# Editing an antibody Fv against a peptidyl-prolyl isomerase

The starting design is an antibody Fv, a pair of heavy and light variable domains, that sits against a peptidyl-prolyl cis-trans isomerase from Pseudomonadota, mainly through its heavy-chain loops. All structures and binding outcomes here are computed, and none is measured.

Target sequence: MKLLSTAILGLTLTLALTACNKEKTPPAADTPAAASTPAAAPTAEVPTSAPAAAPVAATELQKIDTVVGTGKEAVAGATAVVHYTGWLFVPAAPDRHGDKFDSSVGREPFSFPLGGGQVIKGWDEGVQGMKVGGKRTLIVPASYGYGERGVGPIPPNSNLIFDVELLDVK

Starting design: VH: QITLKESGPTLVKPTQTLTLTCTFSGFSRNAPMIEVSWIRQPPGKALEWLASIYQLGQKSNNPSLKSRLTVTKDTSKNQVVLTMTNMDPVDTATYYCARIDYTLNPDGLKMVWGQGTLVTVSS VL: DIQMTQSPSSLSTSVGDRVTITCRASQGISDGLAWYQQKPGKAPKLLIYAASNLYSGVASRFSGSGSGTDFTFTISSLQPEDVATYFCQQTYIYPWTFGQGTKLEIK

Modelled complex:
Amino acid sequence: MKLLSTAILGLTLTLALTACNKEKTPPAADTPAAASTPAAAPTAEVPTSAPAAAPVAATELQKIDTVVGTGKEAVAGATAVVHYTGWLFVPAAPDRHGDKFDSSVGREPFSFPLGGGQVIKGWDEGVQGMKVGGKRTLIVPASYGYGERGVGPIPPNSNLIFDVELLDVK
Amino acid sequence: QITLKESGPTLVKPTQTLTLTCTFSGFSRNAPMIEVSWIRQPPGKALEWLASIYQLGQKSNNPSLKSRLTVTKDTSKNQVVLTMTNMDPVDTATYYCARIDYTLNPDGLKMVWGQGTLVTVSS
Amino acid sequence: DIQMTQSPSSLSTSVGDRVTITCRASQGISDGLAWYQQKPGKAPKLLIYAASNLYSGVASRFSGSGSGTDFTFTISSLQPEDVATYFCQQTYIYPWTFGQGTKLEIK
Repeated sequence: MKLLSTAILGLTLTLALTACNKEKTPPAADTPAAASTPAAAPTAEVPTSAPAAAPVAATELQKIDTVVGTGKEAVAGATAVVHYTGWLFVPAAPDRHGDKFDSSVGREPFSFPLGGGQVIKGWDEGVQGMKVGGKRTLIVPASYGYGERGVGPIPPNSNLIFDVELLDVK
Repeated sequence: QITLKESGPTLVKPTQTLTLTCTFSGFSRNAPMIEVSWIRQPPGKALEWLASIYQLGQKSNNPSLKSRLTVTKDTSKNQVVLTMTNMDPVDTATYYCARIDYTLNPDGLKMVWGQGTLVTVSS
Repeated sequence: DIQMTQSPSSLSTSVGDRVTITCRASQGISDGLAWYQQKPGKAPKLLIYAASNLYSGVASRFSGSGSGTDFTFTISSLQPEDVATYFCQQTYIYPWTFGQGTKLEIK
């Protein structure tokens, strides 16, 4: 059963992070990330917050248009060009944003073939139907993301939230 | 193609601070989640992870070495720097940097290692 | 910290033989385990990730299995170029930790 291509991160890798109550980075605590503690403060932090000992599963992919675009529609087989930002999904946090793990803002836009299996399932399904100029929030359950193992700065069983802006369809 | 090279002193006296630089050669394109790690291997012994830094600046250090390690990055120079204070002969090892490009494709992993640099700590 | 116990510590066998190396984690790590090959003077080379996934470009005679605490690495038919030290590593939770290695030789 092959869940993800990401296990290897393991080589040496830690995971991260840290802008404070964060962490696929250990942390703050010499204990592993589960429900890290009092020594919390920033060490590694990170992550602080791993997903809690029990992951909070969203049960389905949610797509929330914050701006409906007026241009070309992203359909399977096309190349989508986006800017995005991704965070861990924390229902109680402001805008439900936990720790940020990635963003294309400040870099080149990200291009991918839509529906081609070159991104997580939540993206292959969640970006379809956007129109150029649109902005969409995706709430991605772990099973539509990186699953039980996680990847890099994303802990095991993490639900994710992304803001995606569709810039072009080719 | 991305390549990595470790640079820095190969001989350090006890109590001195070691500074190693990992330099990336090549053009890094649109990789959304990049991790750079420092790992060492004492002669004849297992690999030991030291520290990692991610593209957004998140860091993690091996807690057994916690106060001795600092990892930073300079994106303008394509460099990641490890600083390790109070070196001791037991820190003699080959030091590697490794880069992992995680992608939004869960099956898409690219891993690149530097060739390593032996650092000897002796009087 | 999750300790990784690898067995055997060394192994000498013949070309064409099936090789099995095991790795045990001190607590459950799901499928968060990688296997590496390292030849003298060289950086480690990733062979298997997520317990059973073959890394790109790695020969199909290498395989891995297991989950939880008990993991197995297999070379289906040993080749002369497989003389190396093999390490497991858990990739589940910080800090990342490695097995002590298995030195594989051909008799």

Numbering is sequential along each chain and follows no antibody scheme.

In CDR-H3, heavy L104 nestles among target Y84, F110, V119 and W123, and its backbone hydrogen-bonds to that of target I120. CDR-H1 and CDR-H2 cover target K100 to D102 and the G152–P153 loop segment. Light D31 forms a salt bridge with target R149, and light Y92 rests on target P156.

Each trial is compared with the reference, the best design so far, which is initially the starting design.

## Trial 1: heavy P106→T

Is heavy P106→T harmful or helpful to the complex with the target?

Result: Very harmful, by prediction. The CDR-H3 proline lies against target I120 and Y146, whereas threonine holds no lasting contact and the binder docks differently. The proline ring probably supplies both a nonpolar surface and a constraint on loop shape.

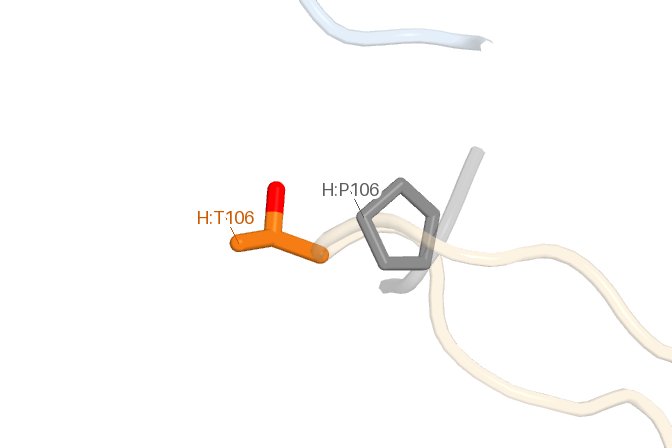
Heavy P106→T, with the old binder laid onto the new pose, shows the old side chain in gray and the new in orange, while target residues, otherwise blue, are too distant to draw. Only one of the repeated predictions is pictured each time, with dashes for its possible hydrogen bonds; a bond that most other predictions lack is treated as absent in the text.

## Trial 2: heavy S52→H

Does heavy S52→H weaken binding?

Result: Yes, predicted binding is far weaker. This CDR-H2 serine has no stable contact with the target, and the histidine variant cannot be placed reliably, so contacts offer no explanation. The larger ring may crowd the binder's own loops.

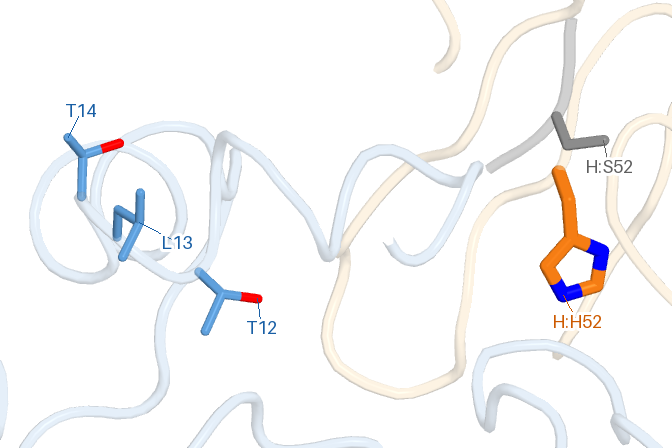
Heavy S52→H is shown with target T12, L13 and T14.

## Trial 3: heavy Q58→H

If heavy Q58→H were the only difference from the reference, would binding remain the same?

Result: No, it is expected to decrease. The CDR-H2 glutamine hydrogen-bonds to the backbone of target K100, a residue that histidine only grazes. As the binder shifts, heavy M33 gains target Y146 and heavy L104 loses target Y84. The flexible amide seems to reach that backbone better than a ring can.

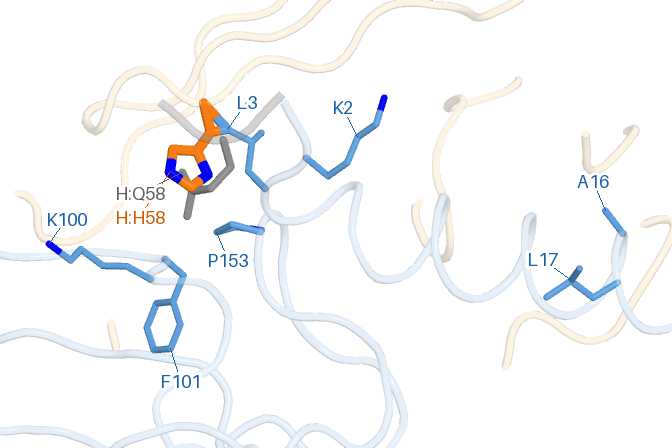
Heavy Q58→H appears with target residues including K100, F101 and P153.

## Trial 4: heavy Y54→F

Would heavy Y54→F leave the Fv binding the target any differently from the reference?

Result: Yes, it is predicted to bind more strongly, and the edit is carried forward. Both rings lie on target G152 and P153 from CDR-H2, but the pose adjusts and light Y92 meets target R149. Dropping the hydroxyl may suit this largely nonpolar patch, though the ring's unchanged contacts leave the cause open.

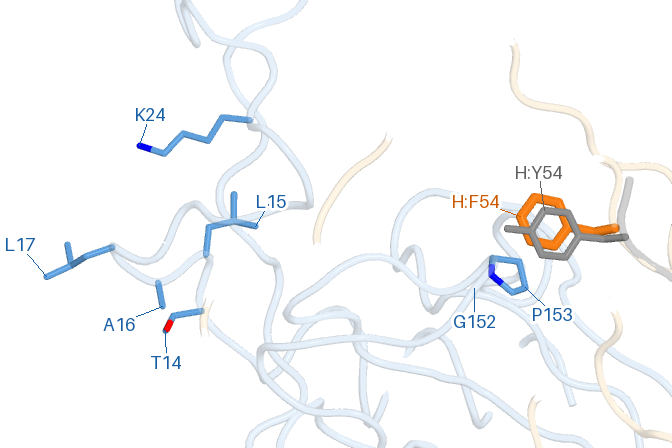
Heavy Y54→F is drawn with target residues including G152 and P153.

## Trial 5: light S30→R

Does light S30→R undermine what the reference already does well against the target?

Result: Yes, modelled binding is weaker. A hydrogen bond from this CDR-L1 serine to target E148 becomes a salt bridge, but the binder takes a different pose. Accommodating the long arginine may cost more than the charge pair returns.

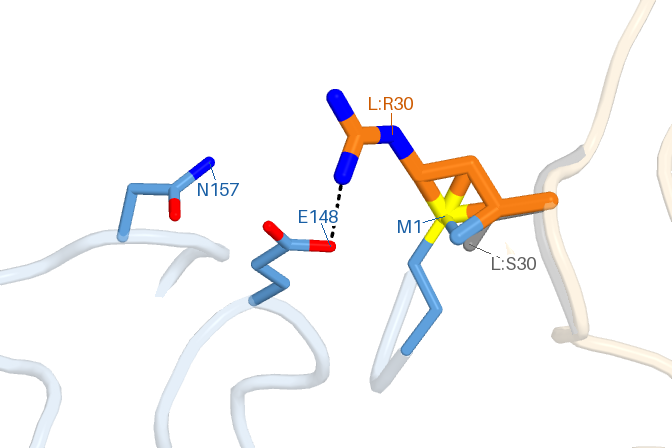
Light S30→R is shown with target M1, E148 and N157, with the old binder overlaid on the new pose.

## Trial 6: heavy M33→G

Is heavy M33→G harmful or helpful to the complex?

Result: Harmful, with a large computed loss. The CDR-H1 methionine spans target F101, D102 and P153. Glycine offers only a backbone hydrogen bond to target D102, and light Y92 slips off target R149. The long nonpolar side chain probably fills the space between two stretches of the target.

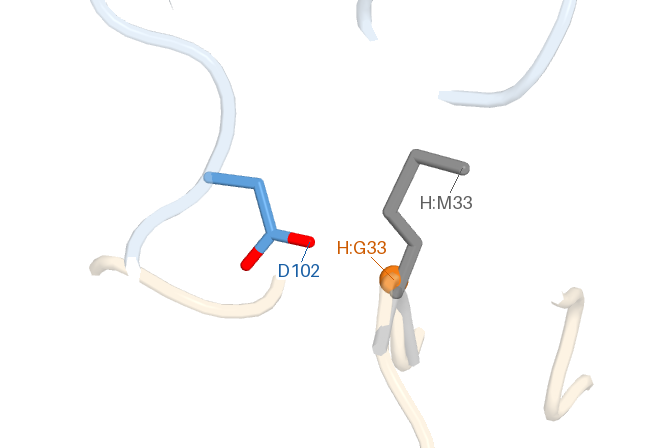
Heavy M33→G appears beside target D102, with the old binder overlaid on the new pose.

## Trial 7: heavy R29→I

Does heavy R29→I weaken binding?

Result: Yes, predicted binding falls sharply. The CDR-H1 arginine only brushes target R107, and isoleucine has no regular target partner. In the shifted pose, heavy Q58 gains a hydrogen bond to the backbone of target F101, but heavy L104, heavy P106 and light Y92 lose target Y84, Y146 and R149, respectively. These distant losses suggest that the arginine helps position the binding loops.

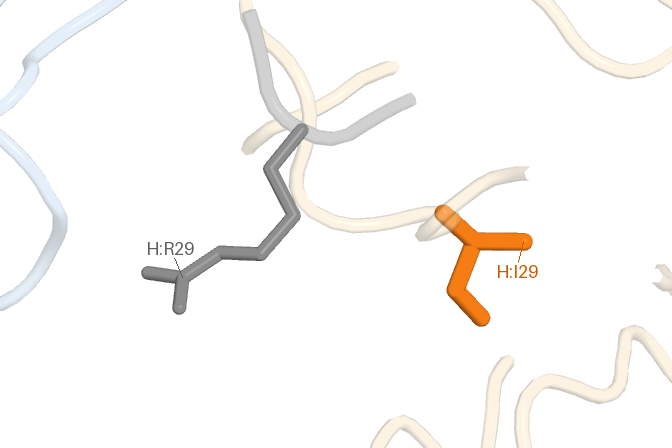
Heavy R29→I is shown with the old binder overlaid on the new pose and no target residue near enough to draw.

## Trial 8: heavy Y102→T, light A50→K and light Y94→D

If these three edits were the only differences from the reference, would binding remain the same?

Result: No, it is predicted to decrease. In CDR-H3, heavy T102 touches target V151 where tyrosine touches target G152. In CDR-L2, light K50 puts a positive charge near target R149, against which alanine packs. In CDR-L3, light D94 gives up a faint contact with target G152.

The shifted binder gains contacts from heavy N30 to target P109 and from heavy M33 to target V151 and I154. However, heavy L104 leaves target Y84, and light D31 and Y92 both leave target R149. Charge repulsion is a plausible cause, but no edit is tested alone.

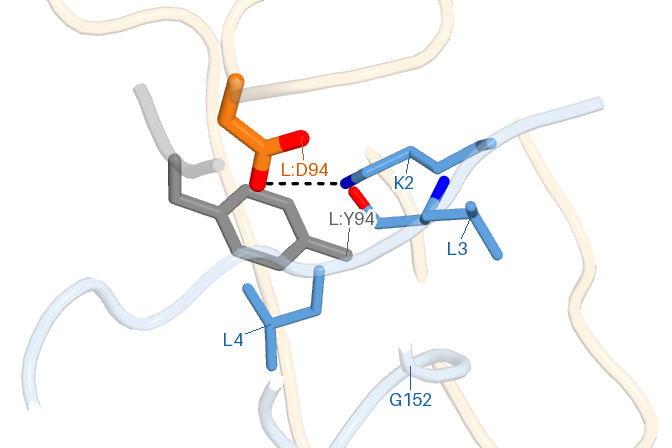
Light Y94→D is drawn with target K2, L3, L4 and G152.

## Trial 9: heavy F54→Y, heavy Q55→S and light I93→Y

Would these edits leave the Fv binding any differently from the reference?

Result: No, predicted binding is essentially the same, and the reference stays. Heavy Y54 still covers target G152 and P153. Heavy S55 skims target D102 as well as R107, which glutamine also skims. In CDR-L3, light Y93 loses the isoleucine's contact with target P156. Elsewhere, heavy M33 gains target I154 and light Y92 loses target R149. Given trial 4, the other edits may offset the return to tyrosine.

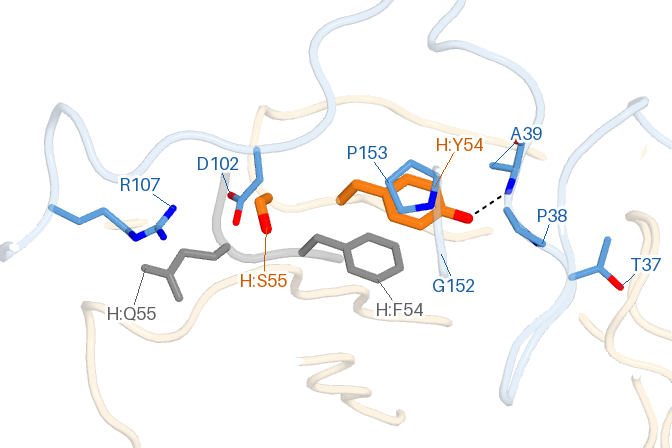
Heavy F54→Y and Q55→S appear with target residues including D102, R107, G152 and P153.

## Trial 10: heavy L56→F

Does heavy L56→F undermine what the reference already does well?

Result: No, it builds on it, with stronger predicted binding, and joins the reference. Phenylalanine keeps the CDR-H2 leucine's contacts with target K100, F101 and D102 and extends to S103. The accompanying shift brings heavy Y102 onto target P153. A broad, flat ring probably covers this stretch more fully.

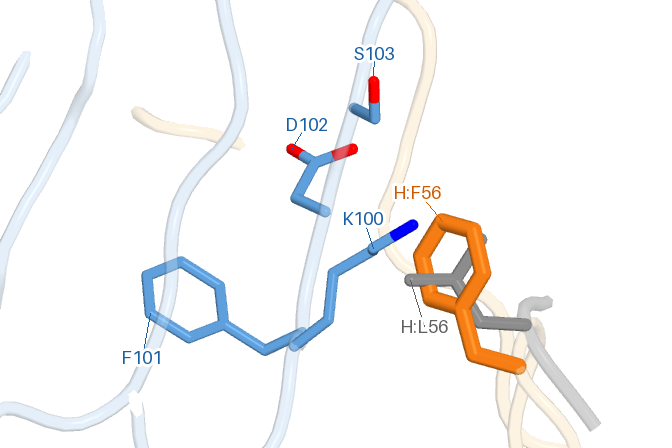
Heavy L56→F is shown with target K100, F101, D102 and S103.

## Trial 11: light I93→S

Is light I93→S harmful or helpful to the complex?

Result: Harmful, in the prediction. In the current reference, the isoleucine leans on target T48, outside the main site. Serine makes no persistent contact, and the pose changes. Tyrosine also lacks a contact here in the neutral combination of trial 9, so bulk that supports CDR-L3 may matter more than any particular partner.

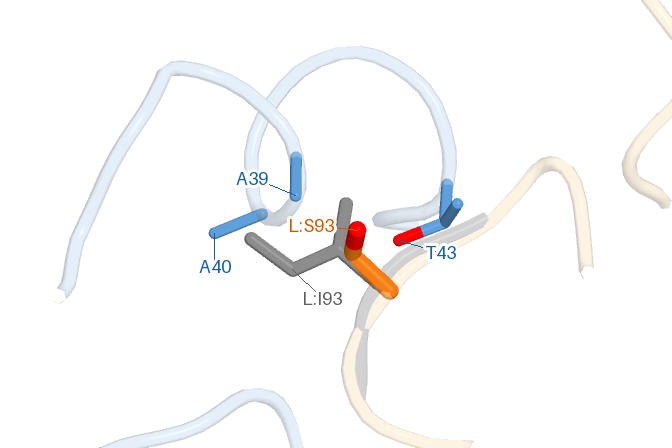
Light I93→S appears with target A39, A40 and T43, with the old binder overlaid on the new pose.

## Trial 12: heavy A31→G

Does heavy A31→G weaken binding?

Result: No, computed binding looks unaffected, and the edit is not kept. A glancing contact between this CDR-H1 position and target R107 becomes a backbone hydrogen bond. Glycine's added flexibility may cancel the value of that bond.

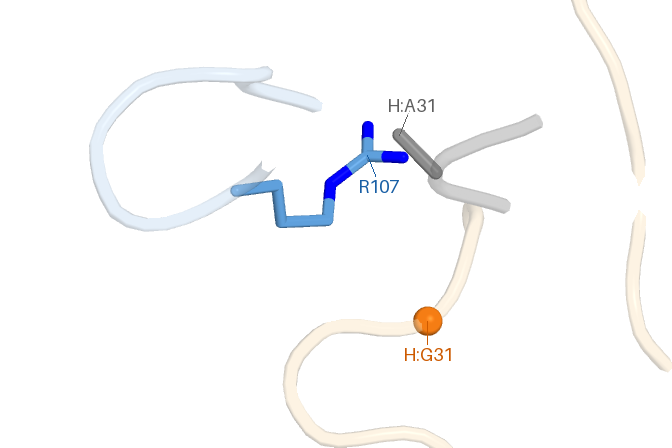
Heavy A31→G is drawn beside target R107, with the old binder overlaid on the new pose.

## Trial 13: heavy A31→T, P32→G and G108→D

If these heavy-chain edits were the only differences from the reference, would binding remain the same?

Result: No, it is expected to increase, and all three are carried forward. Heavy T31 lightly touches target D102 in addition to R107. Heavy G32 trades proline's faint contacts with those residues for a backbone hydrogen bond to target D102. Heavy position 108, in CDR-H3, has no sustained target contact before or after. Heavy N30 also gains hydrogen bonds to target R107, suggesting that CDR-H1 settles into a better fit, though the credit belongs to the set.

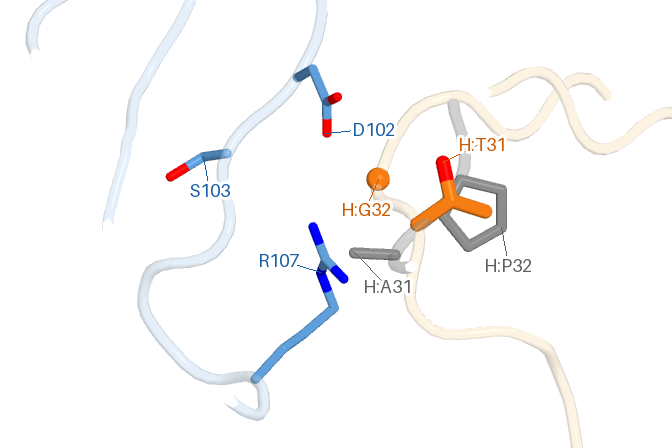
Heavy P32→G and A31→T appear with target D102, S103 and R107, with the old binder overlaid on the new pose.

## Trial 14: heavy G32→Y, Q58→E and Y102→L

Would these edits leave the Fv binding any differently from the reference?

Result: Yes, it is predicted to bind far more weakly, in a different pose. Heavy Y32 loses the backbone bond to target D102 and merely grazes it and R107. Heavy E58 exchanges packing on target D99 and the bond to target K100 for a like charge near D99. Heavy L102 keeps target V151 but loses G152 and P153. Each change could hurt, and their shares cannot be separated.

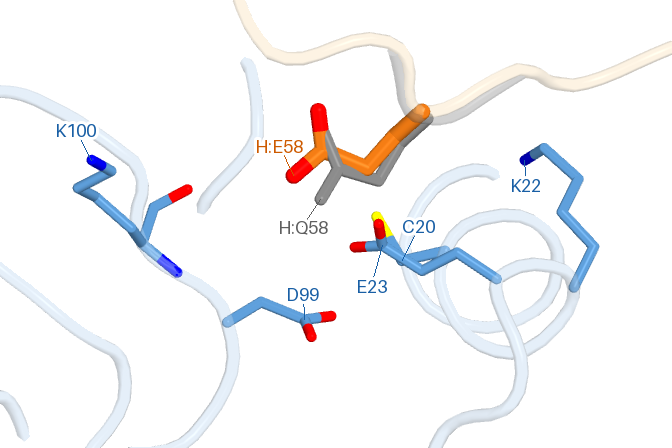
Heavy Q58→E is shown with target residues including D99 and K100, with the old binder overlaid on the new pose.

## The design with heavy A31→T, P32→G, Y54→F, L56→F and G108→D

The best design overall comes from trial 13. It is predicted to bind far better than the start, and its interface is modelled with confidence.

Final design: VH: QITLKESGPTLVKPTQTLTLTCTFSGFSRNTGMIEVSWIRQPPGKALEWLASIFQFGQKSNNPSLKSRLTVTKDTSKNQVVLTMTNMDPVDTATYYCARIDYTLNPDDLKMVWGQGTLVTVSS VL: DIQMTQSPSSLSTSVGDRVTITCRASQGISDGLAWYQQKPGKAPKLLIYAASNLYSGVASRFSGSGSGTDFTFTISSLQPEDVATYFCQQTYIYPWTFGQGTKLEIK

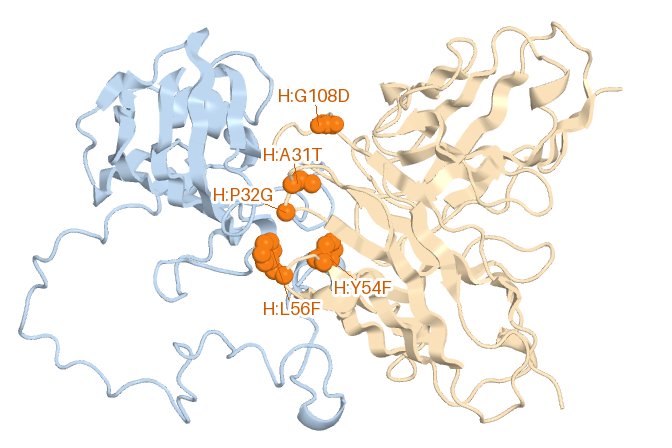
The whole final complex shows the target in pale blue, the binder in pale orange and the side chains that differ from the start as orange spheres.

## What this target wants from a binder

The predictions favor a nonpolar core. In CDR-H3, heavy L104, never edited here, occupies the aromatic-rich pocket, while proline at heavy 106 meets target I120 and Y146. Methionine at heavy 33, phenylalanines at heavy 54 and 56, and tyrosine at heavy 102 cover target K100 to S103 and V151 to P153.

Around that core, they favor well-placed polar groups: heavy Q58 at the backbone of target K100, heavy N30 at target R107, and the heavy G32 backbone at target D102. The acidic light D31 and heavy D107 pair with target R149.

They disfavor stripping away core packing, enlarging the serines at heavy 52 or light 30, and replacing heavy R29 with isoleucine or light I93 with serine. Like charges beside target D99 or R149 also look best avoided, although that evidence comes only from combined edits.